# Mutating a nanobody against an SRPBCC protein

The target is an SRPBCC domain-containing protein from Sphingobacteriales.

Target sequence: MDKNLIAKASITINATPAQVWDAVTNPDKIKEYFFGTTTTSDWKEGSAINFKGQYEGTEYEDKGTIIKAEPNKVFQYSYWSSMGGSEDTPDNYAIITYTITPEADATRLEVLQEGANSEEAREHSVALWAGVLKSMKDMLER

Starting nanobody, numbered sequentially along the chain: QVQLVESGGGLVQAGGSLRLSCAASGSLSFGPLAGWYRQAPGKQRELVAAILLLGSTKYADSVKGRFTLSRDNAKNTVYLQMNSLKPEDTAVYYCNVMGEGSYWGQGTQVTVSS

Predicted structure:
């Protein structure tokens, strides 16, 4: 994995920072905007975080560790995908950072992914994150 | 309801190229994982290529280096560029999107002649 490959997406959501924080850290909400992804964790810095789902009857389990959990500001975790074909070693973990910033009557949410296996994968990540953020915005603004 | 439409198949000579398209309609503009499967006569359907979380791609060993996935978010479309085609690539190709349920179209026939 090349840690110098960066994928970034951002969106402005008509919601409070606390509502955005809840969406980022609430398993029921993650399942809704993250297309059915089941998330489990103790939600504390240093705790494991696991993501489970199915693709065509094949279960996958992705995992990582929470690095930062600063309420209403920053949520950061390491992330490895079981479907990616890589070994479960530290060098194959990406770092995902959500940054929440108040903006007048709304909230800006930025996602930064540090690490991708190729420039092609980085480009796909930008698109995937943009879709996740749009789904979250649609959920929160209902 | 999600609708997926595969296109771009056809007859091509060995060594040729084809580009398959999978267009999604409805509310699936930036859906979850997307992939291509194929089924040859008398064989089970197999994964050809998929875009995974973190944007990584998974390719079947038989197509690595020859096939490339791409995505056009503005057109809500996923593509499979197939180069250096071989007779053994002959199959019906289906796209699939991971998310709420699995959805399959009728597929697009790819026939590679020797």
């Amino acid at each position: 994995m090349d840690k110098n490959l960066i994928a970034k997406a951002s969106i402005t959501i008509n919601a409070t920072p606390a509502q955005v924080w809840d969406a980022v850290t609430n398993p029921d909400k993650i399942k809704e905007y993250f297309f059915g992804t089941t998330t489990t964790s103790d939600w504390k810095e240093g705790s494991a975080i696991n993501f489970k789902g199915q693709y065509e009857g094949t279960e996958y389990e992705d995992k990582g560790t929470i690095i930062k959990a600063e309420p209403n500001k920053v949520f950061q975790y390491s992330y490895w995908s079981s479907m990616g074909g890589s070994e479960d070693t530290p060098d194959n973990y990406a770092i995902i950072t959500y940054t929440i910033t108040p903006e007048a009557d709304a909230t800006r949410l930025e996602v930064l992914q540090e690490g991708a296996n190729s420039e092609e994968a980085r480009e796909h990540s930008v698109a995937l994150w943009a879709g996740v953020l749009k789904s979250m915005k649609d959920m929160l603004e209902r | 309801q999600v609708q997926l439409v595969e296109s771009g198949g056809g007859l091509v000579q060995a060594g040729g190229s084809l580009r398959l398209s999978c267009a999604a309609s409805g509310s699936l503009s930036f859906g979850p994982l997307a992939g291509w499967y194929r089924q040859a006569p008398g064989k089970q359907r197999e994964l050809v290529a998929a875009i995974l979380l973190l944007g990584s791609t998974k390719y079947a060993d038989s197509v690595k280096g020859r096939f490339t996935l791409s995505r056009d978010n503005a057109k809500n479309t996923v593509y499979l560029q197939m180069n250096s085609l071989k007779p053994e690539d002959t199959a019906v190709y289906y796209c699939n999107v991971m998310g709420e349920g699995s959805y399959w179209g009728q597929g697009t026939q790819v026939t590679v002649s020797s």

All structures and binding effects here are computed predictions, not measurements.

## Mutant 1

Q: In the binder, L52 rests on target M83, S56 hydrogen-bonds to target N117, G99 grazes target F35, and S29 has no steady partner. Is S29N/L52I/S56L/G99D tolerated without loss of affinity?

A: Yes, and predicted affinity even improves, making this the running best. The pose shifts, I52 keeps its partner, and L56 lies against target G84 and N117. Leucine may cover this loop better than serine, though its contribution is not isolated.

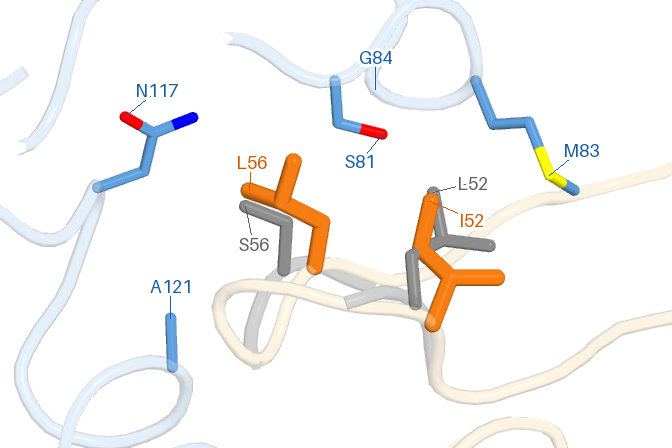
L52I and S56L (old side chains gray, new orange) with target M83, G84 and N117 (blue). Each close-up shows one of several predicted models, with close polar atoms joined by dashes; the text counts only contacts that most of the models share.

## Mutant 2

Q: Binder L33 and N96 contact target Y55, K58 meets target M83, and the G55 backbone hydrogen-bonds to target H124 and S125. How does binding shift, if at all, with L33F/G55S/K58Y/N96Y?

A: Predicted binding shifts sharply downward. No reliable pose emerges, so crowding from the three new aromatic rings is only a guess.

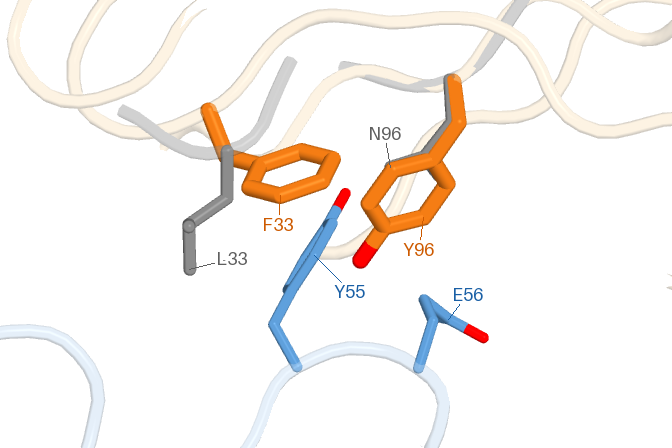
L33F and N96Y, overlaid on the earlier pose, with target Y55 and E56.

## Mutant 3

Q: Binder L54 nestles against target Y79, A94 and Q113, its backbone bonded to target S125. Binder E100 sits near the like-charged target D138. L54K/E100D: keep or toss, binding-wise?

A: Toss; predicted binding is far worse, and the binder cannot be placed with confidence. Lysine probably brings a charge into a site suited to hydrocarbon, while aspartate leaves position 100 negative.

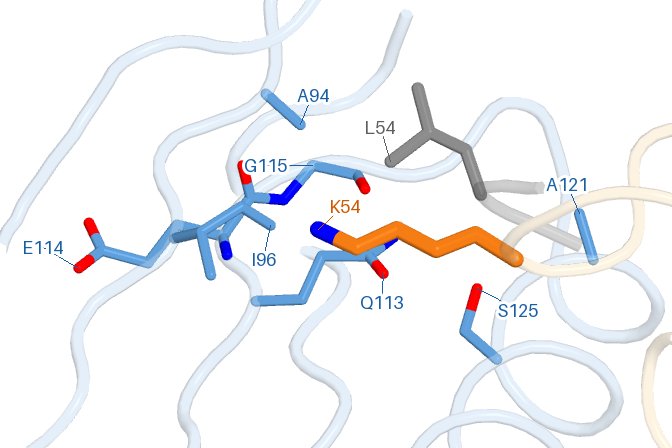
L54K, overlaid on the earlier pose, with target A94, I96 and Q113.

## Mutant 4

Q: Binder P32 touches target F35 and L128, L33 meets target Y55, L54 occupies the site by target Y79, and T57 brushes target H124. Would swapping the running best for P32S/L33I/L54V/T57A improve our hit?

A: No, it is a large predicted setback, with no dependable pose. The shorter valine may fail to fill leucine's site, but any of the four mutations could contribute.

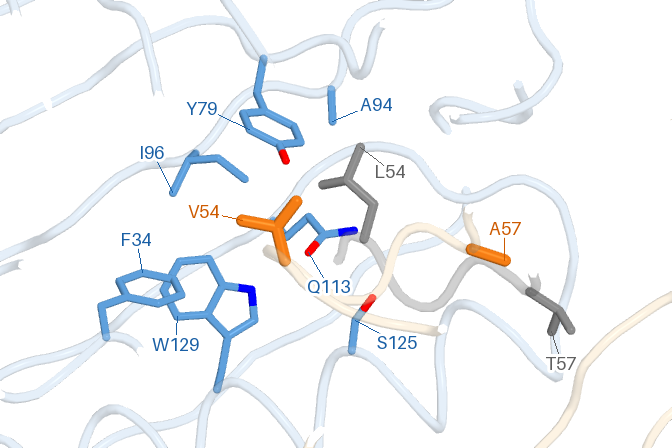
L54V and T57A with target Y79, A94, Q113 and S125.

## Mutant 5

Q: Binder G31 has no steady contact, G55 bonds through its backbone to target H124 and S125, and M98 lies on target F35 and Y55. Would you expect G31A/G55A/M98K to destabilise the complex?

A: Yes, it is predicted to be greatly destabilised, and its geometry is uncertain. Even a methyl group at position 55 may disturb the backbone's approach to the target helix.

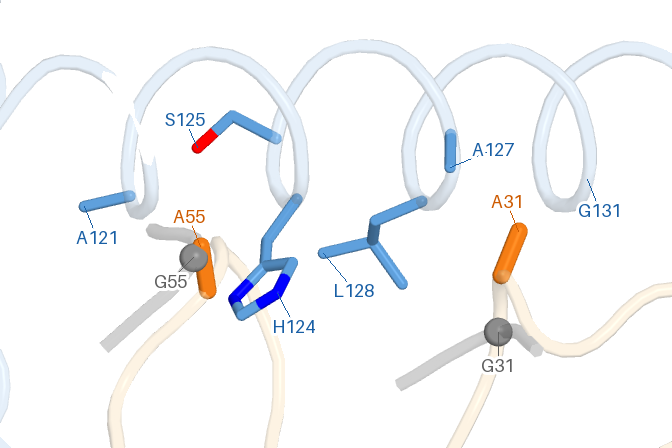
G55A and G31A with target H124, S125, L128 and G131.

## Mutant 6

Q: Binder P32 contacts target F35 and L128, M98 contacts target F35 and Y55, and E100 lies near target D138. Can P32G/M98K/E100L be regarded as beneficial for engaging the target?

A: Yes, it is predicted to be beneficial and becomes the running best. G32 and L100 touch the target only lightly, while K98 rests on target F35 and hydrogen-bonds to the target Q54 backbone. That bond and the removal of an acid near target D138 may both help. M98K now seems an unlikely sole cause of mutant 5's decline.

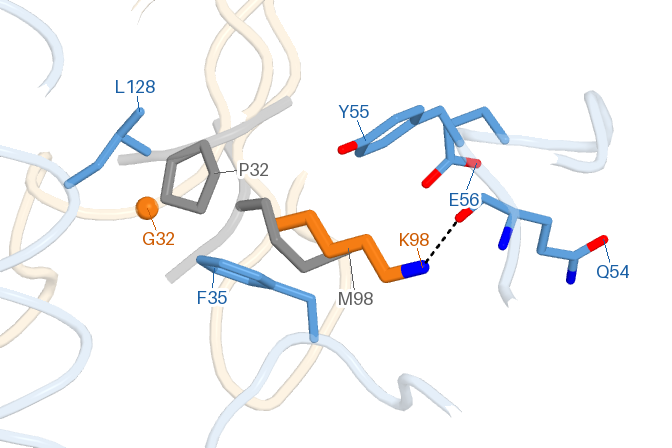
M98K and P32G with target F35, Q54, Y55 and L128.

## Mutant 7

Q: Binder L33, I52, L53 and L54 together cover a largely hydrophobic surface that includes target F34, F35, Y55, Y79 and M83. Is L33F/I52V/L53F/L54D tolerated without loss of affinity?

A: No, much of the predicted affinity is lost, and no convincing pose remains. Burying aspartate at position 54 is probably costly, and the phenylalanines may not fit.

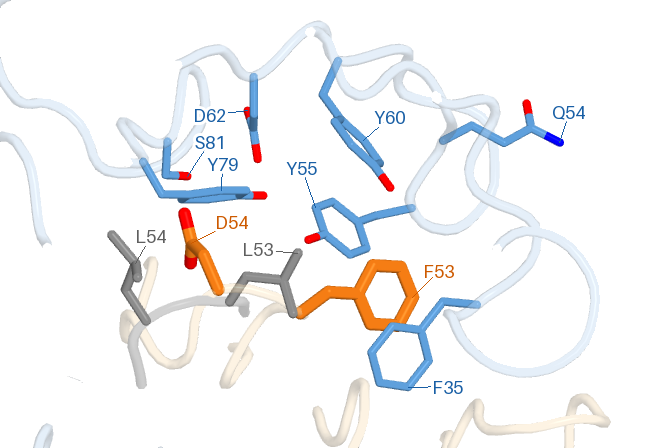
L53F and L54D, overlaid on the earlier pose, with target F35, Y60, D62 and Y79.

## Mutant 8

Q: Binder L33 leans on target F35 and Y55, and G55 makes backbone hydrogen bonds to target H124 and S125. How does binding shift, if at all, with L33I/G55A?

A: It shifts downward in the prediction. I33 adds target Y60, but A55 loses both bonds and meets target M83 instead. Neighbouring L54 leaves target A94 and Q113 for L128 and W129, suggesting that glycine helps seat this stretch of CDR2.

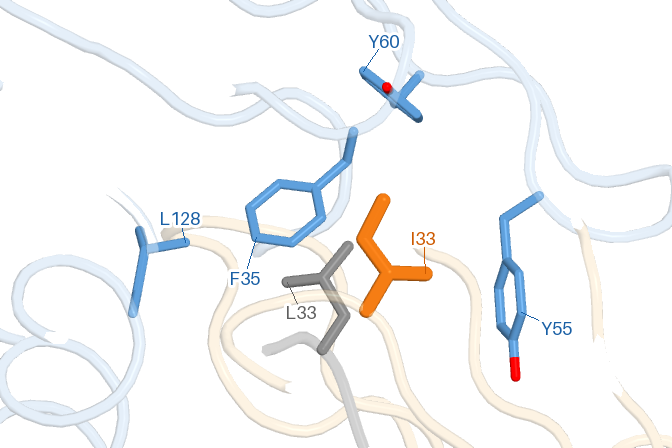
L33I with target F35, Y55, Y60 and L128.

## Mutant 9

Q: Binder I52 contacts target Y55 and M83, while D99 skims target F35. I52L/D99L: keep or toss, binding-wise?

A: Keep; predicted binding improves, and this is the new running best. Both leucines retain their predecessors' partners, so direct contacts do not explain the gain. Binder L53 picks up target Y60, and removing a charge beside target F35 may help.

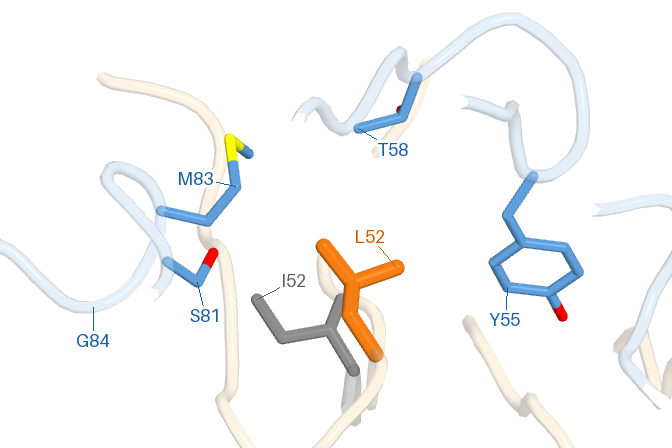
I52L with target Y55 and M83.

## Mutant 10

Q: Binder G31 lightly touches target A127, L128 and G131, and L52 contacts target Y55 and M83. Would swapping the running best for G31A/L52I improve our hit?

A: No, it is predicted to be a lateral change, so the running best stays. A31 remains peripheral, and I52 keeps target M83 but loses target Y55. Position 52 seems to accept either isomer, which hints that D99L mattered in mutant 9.

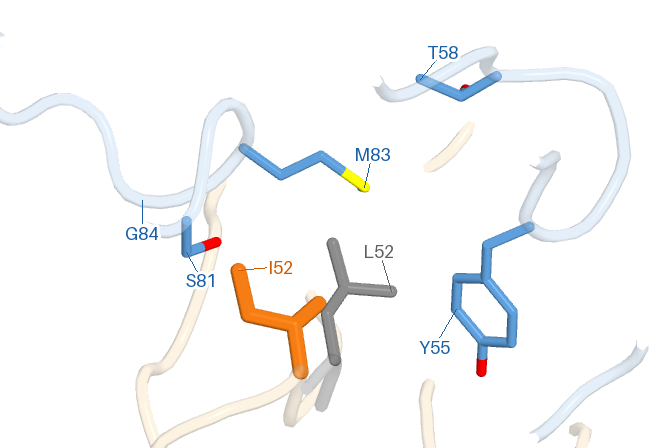
L52I with target Y55, S81 and M83.

## Mutant 11

Q: Binder G31 grazes the target helix around L128, and N96 both touches and hydrogen-bonds to target Y55. Would you expect G31V/N96F to destabilise the complex?

A: No, the complex is predicted to be stabilised, and this becomes the running best. F96 lies against target Y55 and E56, where a broad ring may repay the lost hydrogen bonds. V31 has no steady contact, yet nearby N29 now bonds to target D138 and F30 reaches target F35. Either mutation could be responsible.

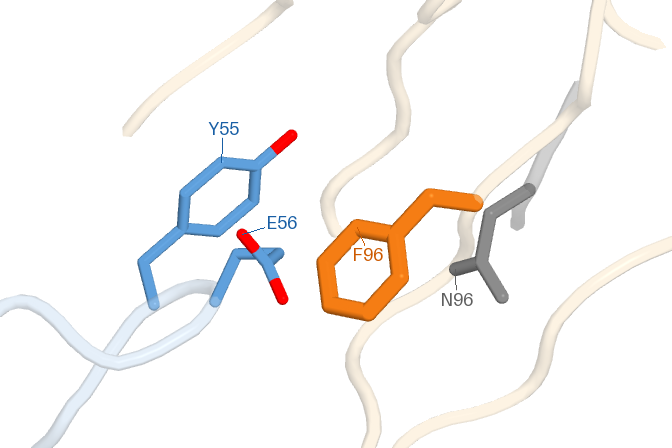
N96F with target Y55 and E56.

## Mutant 12

Q: Binder L54 sits against target Y79 and A94, its backbone and that of G55 bond to target S125, and L100 meets target K31. Can L54F/G55N/L100W be regarded as beneficial for engaging the target?

A: No, it is predicted to be strongly detrimental, with no trustworthy pose. All three side chains grow, and the site around binder positions 54 and 55 may lack room.

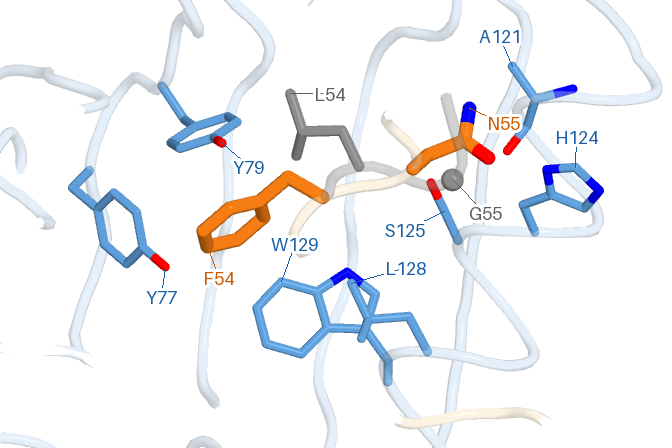
L54F and G55N with target Y79, H124, S125 and W129.

## Mutant 13

Q: Binder N29 bonds to target D138, L54 contacts target Y79 and A94, T57 lies on target E120 and H124, and L100 meets target K31. Is N29Q/L54G/T57V/L100H tolerated without loss of affinity?

A: No, predicted affinity falls steeply. Q29 loses its partner, V57 only brushes target H124, and H100 moves to target E32. G54 keeps the backbone bond to target S125 but has no side chain to fill the site, suggesting that this bond cannot stand in for packing.

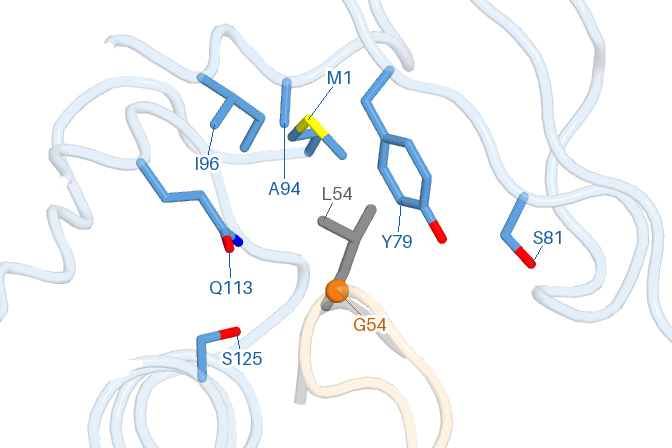
L54G with target Y79, A94, Q113 and S125.

## Mutant 14

Q: Binder L52 touches target Y55 and M83, and F96 covers target Y55 and E56. How does binding shift, if at all, with L52I/F96N?

A: Modelled binding shifts downward. I52 keeps both partners, but N96 scarcely reaches target E56, and binder N29 and F30 lose contacts. Since L52I appeared harmless in mutant 10, losing the ring is the likelier cause.

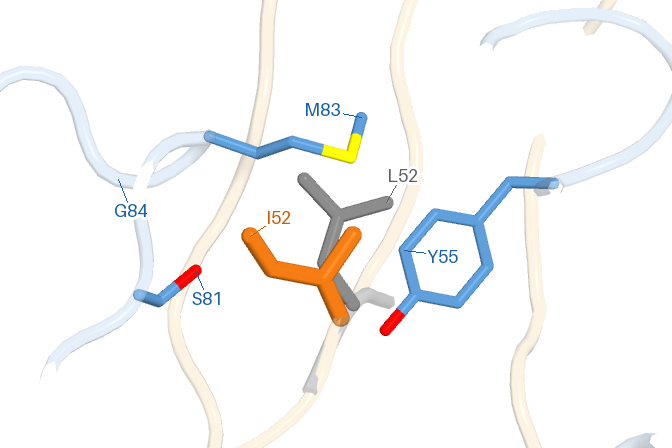
L52I with target Y55, M83 and G84.

## Mutant 15

Q: Binder L53 lies among target F34, F35 and Y60, L54 meets target Y79 and A94, and L100 touches target K31. L53Y/L54K/L100Y: keep or toss, binding-wise?

A: Toss; computed binding worsens greatly, and the pose is unresolved. As in mutant 3, a buried lysine is a suspect, though the tyrosines may add to the damage.

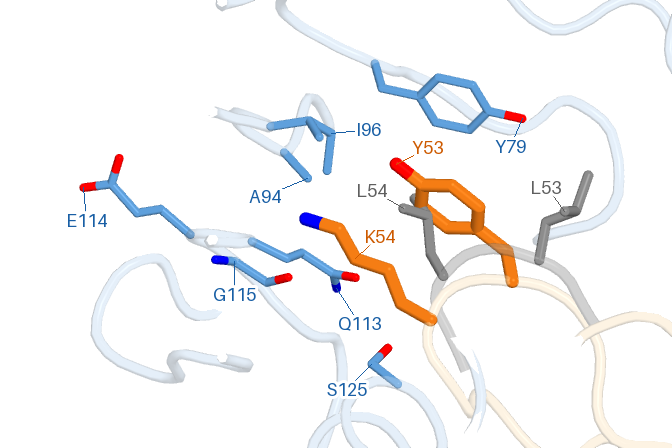
L53Y and L54K, overlaid on the earlier pose, with target Y79, A94 and Q113.

## Mutant 16

Q: Binder F30 contacts target F35, L128 and G131, G55 bonds to target S125, K98 rests on target F35 and Y55, and L100 meets target K31. Would swapping the running best for F30L/G55D/K98R/L100V improve our hit?

A: No, a major setback is predicted. Without a credible pose, contacts cannot explain it, although it fits the decline of every other mutant that replaces G55.

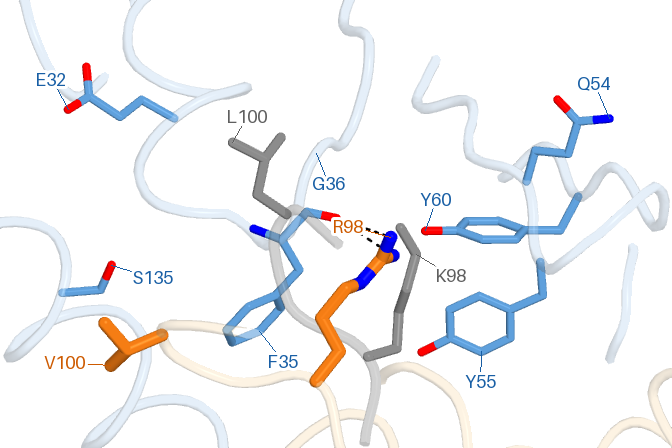
K98R and L100V with target E32, F35, Q54 and Y55.

## Mutant 17

Q: Binder F96 lies against target Y55 and E56, and L100 against target K31. Would you expect F96I/L100I to destabilise the complex?

A: Yes, the complex is predicted to be less stable. I96 keeps target E56 but loses target Y55, while I100 moves to target E32 and G36. Binder Y59 also loses its bond to target E120. Together with mutant 14, this suggests that phenylalanine's reach to target Y55 matters.

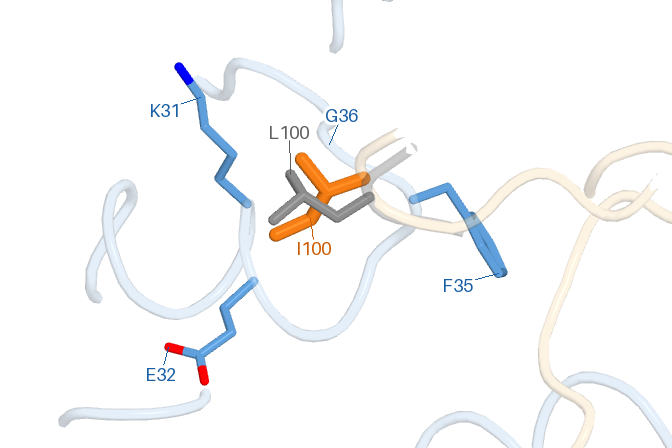
L100I with target K31, E32 and G36.

## The overall best design

Mutant 11 is the overall best, with a confidently modelled interface and far better predicted binding than the start. It carries S29N/G31V/P32G/S56L/N96F/M98K/G99L/E100L, with position 52 back at leucine.

Final sequence: QVQLVESGGGLVQAGGSLRLSCAASGSLNFVGLAGWYRQAPGKQRELVAAILLLGLTKYADSVKGRFTLSRDNAKNTVYLQMNSLKPEDTAVYYCFVKLLGSYWGQGTQVTVSS

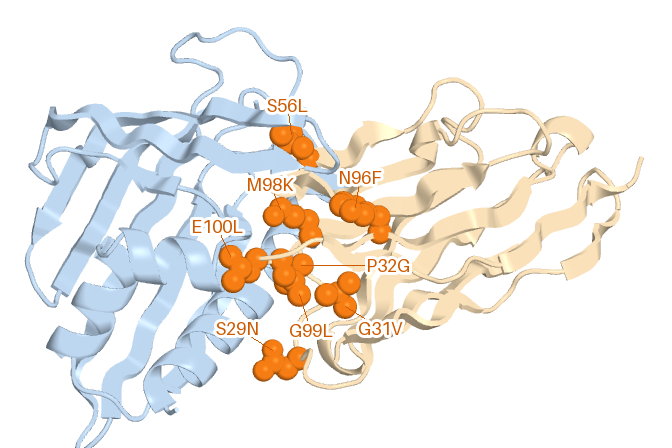
The final complex, with the target pale blue, the binder pale orange and side chains that differ from the start as orange spheres.

## What this target wants from a binder

The predictions favor aliphatic side chains at binder positions 52 to 54, followed by glycine. Leucine or isoleucine at 52 covers target M83, L53 meets target F34, F35 and Y60, and L54 fits against target Y79 and A94. The backbones of L54 and G55 hydrogen-bond to target S125.

Around that core, they favor phenylalanine at binder position 96 against target Y55 and E56, with binder F30, L33 and K98 gathered on target F35. Binder N29 and Y59 supply polar contacts to target D138 and E120. Leucines at binder positions 56, 99 and 100 each accompany a predicted gain, though none is tested alone.

The predictions argue most strongly against replacing binder L54 with a charged, smaller or aromatic residue, or giving G55 a side chain. Every such mutant fares worse, although each carries other mutations too. More tentatively, they favor keeping the ring at 96 and avoiding acids at 99 and 100.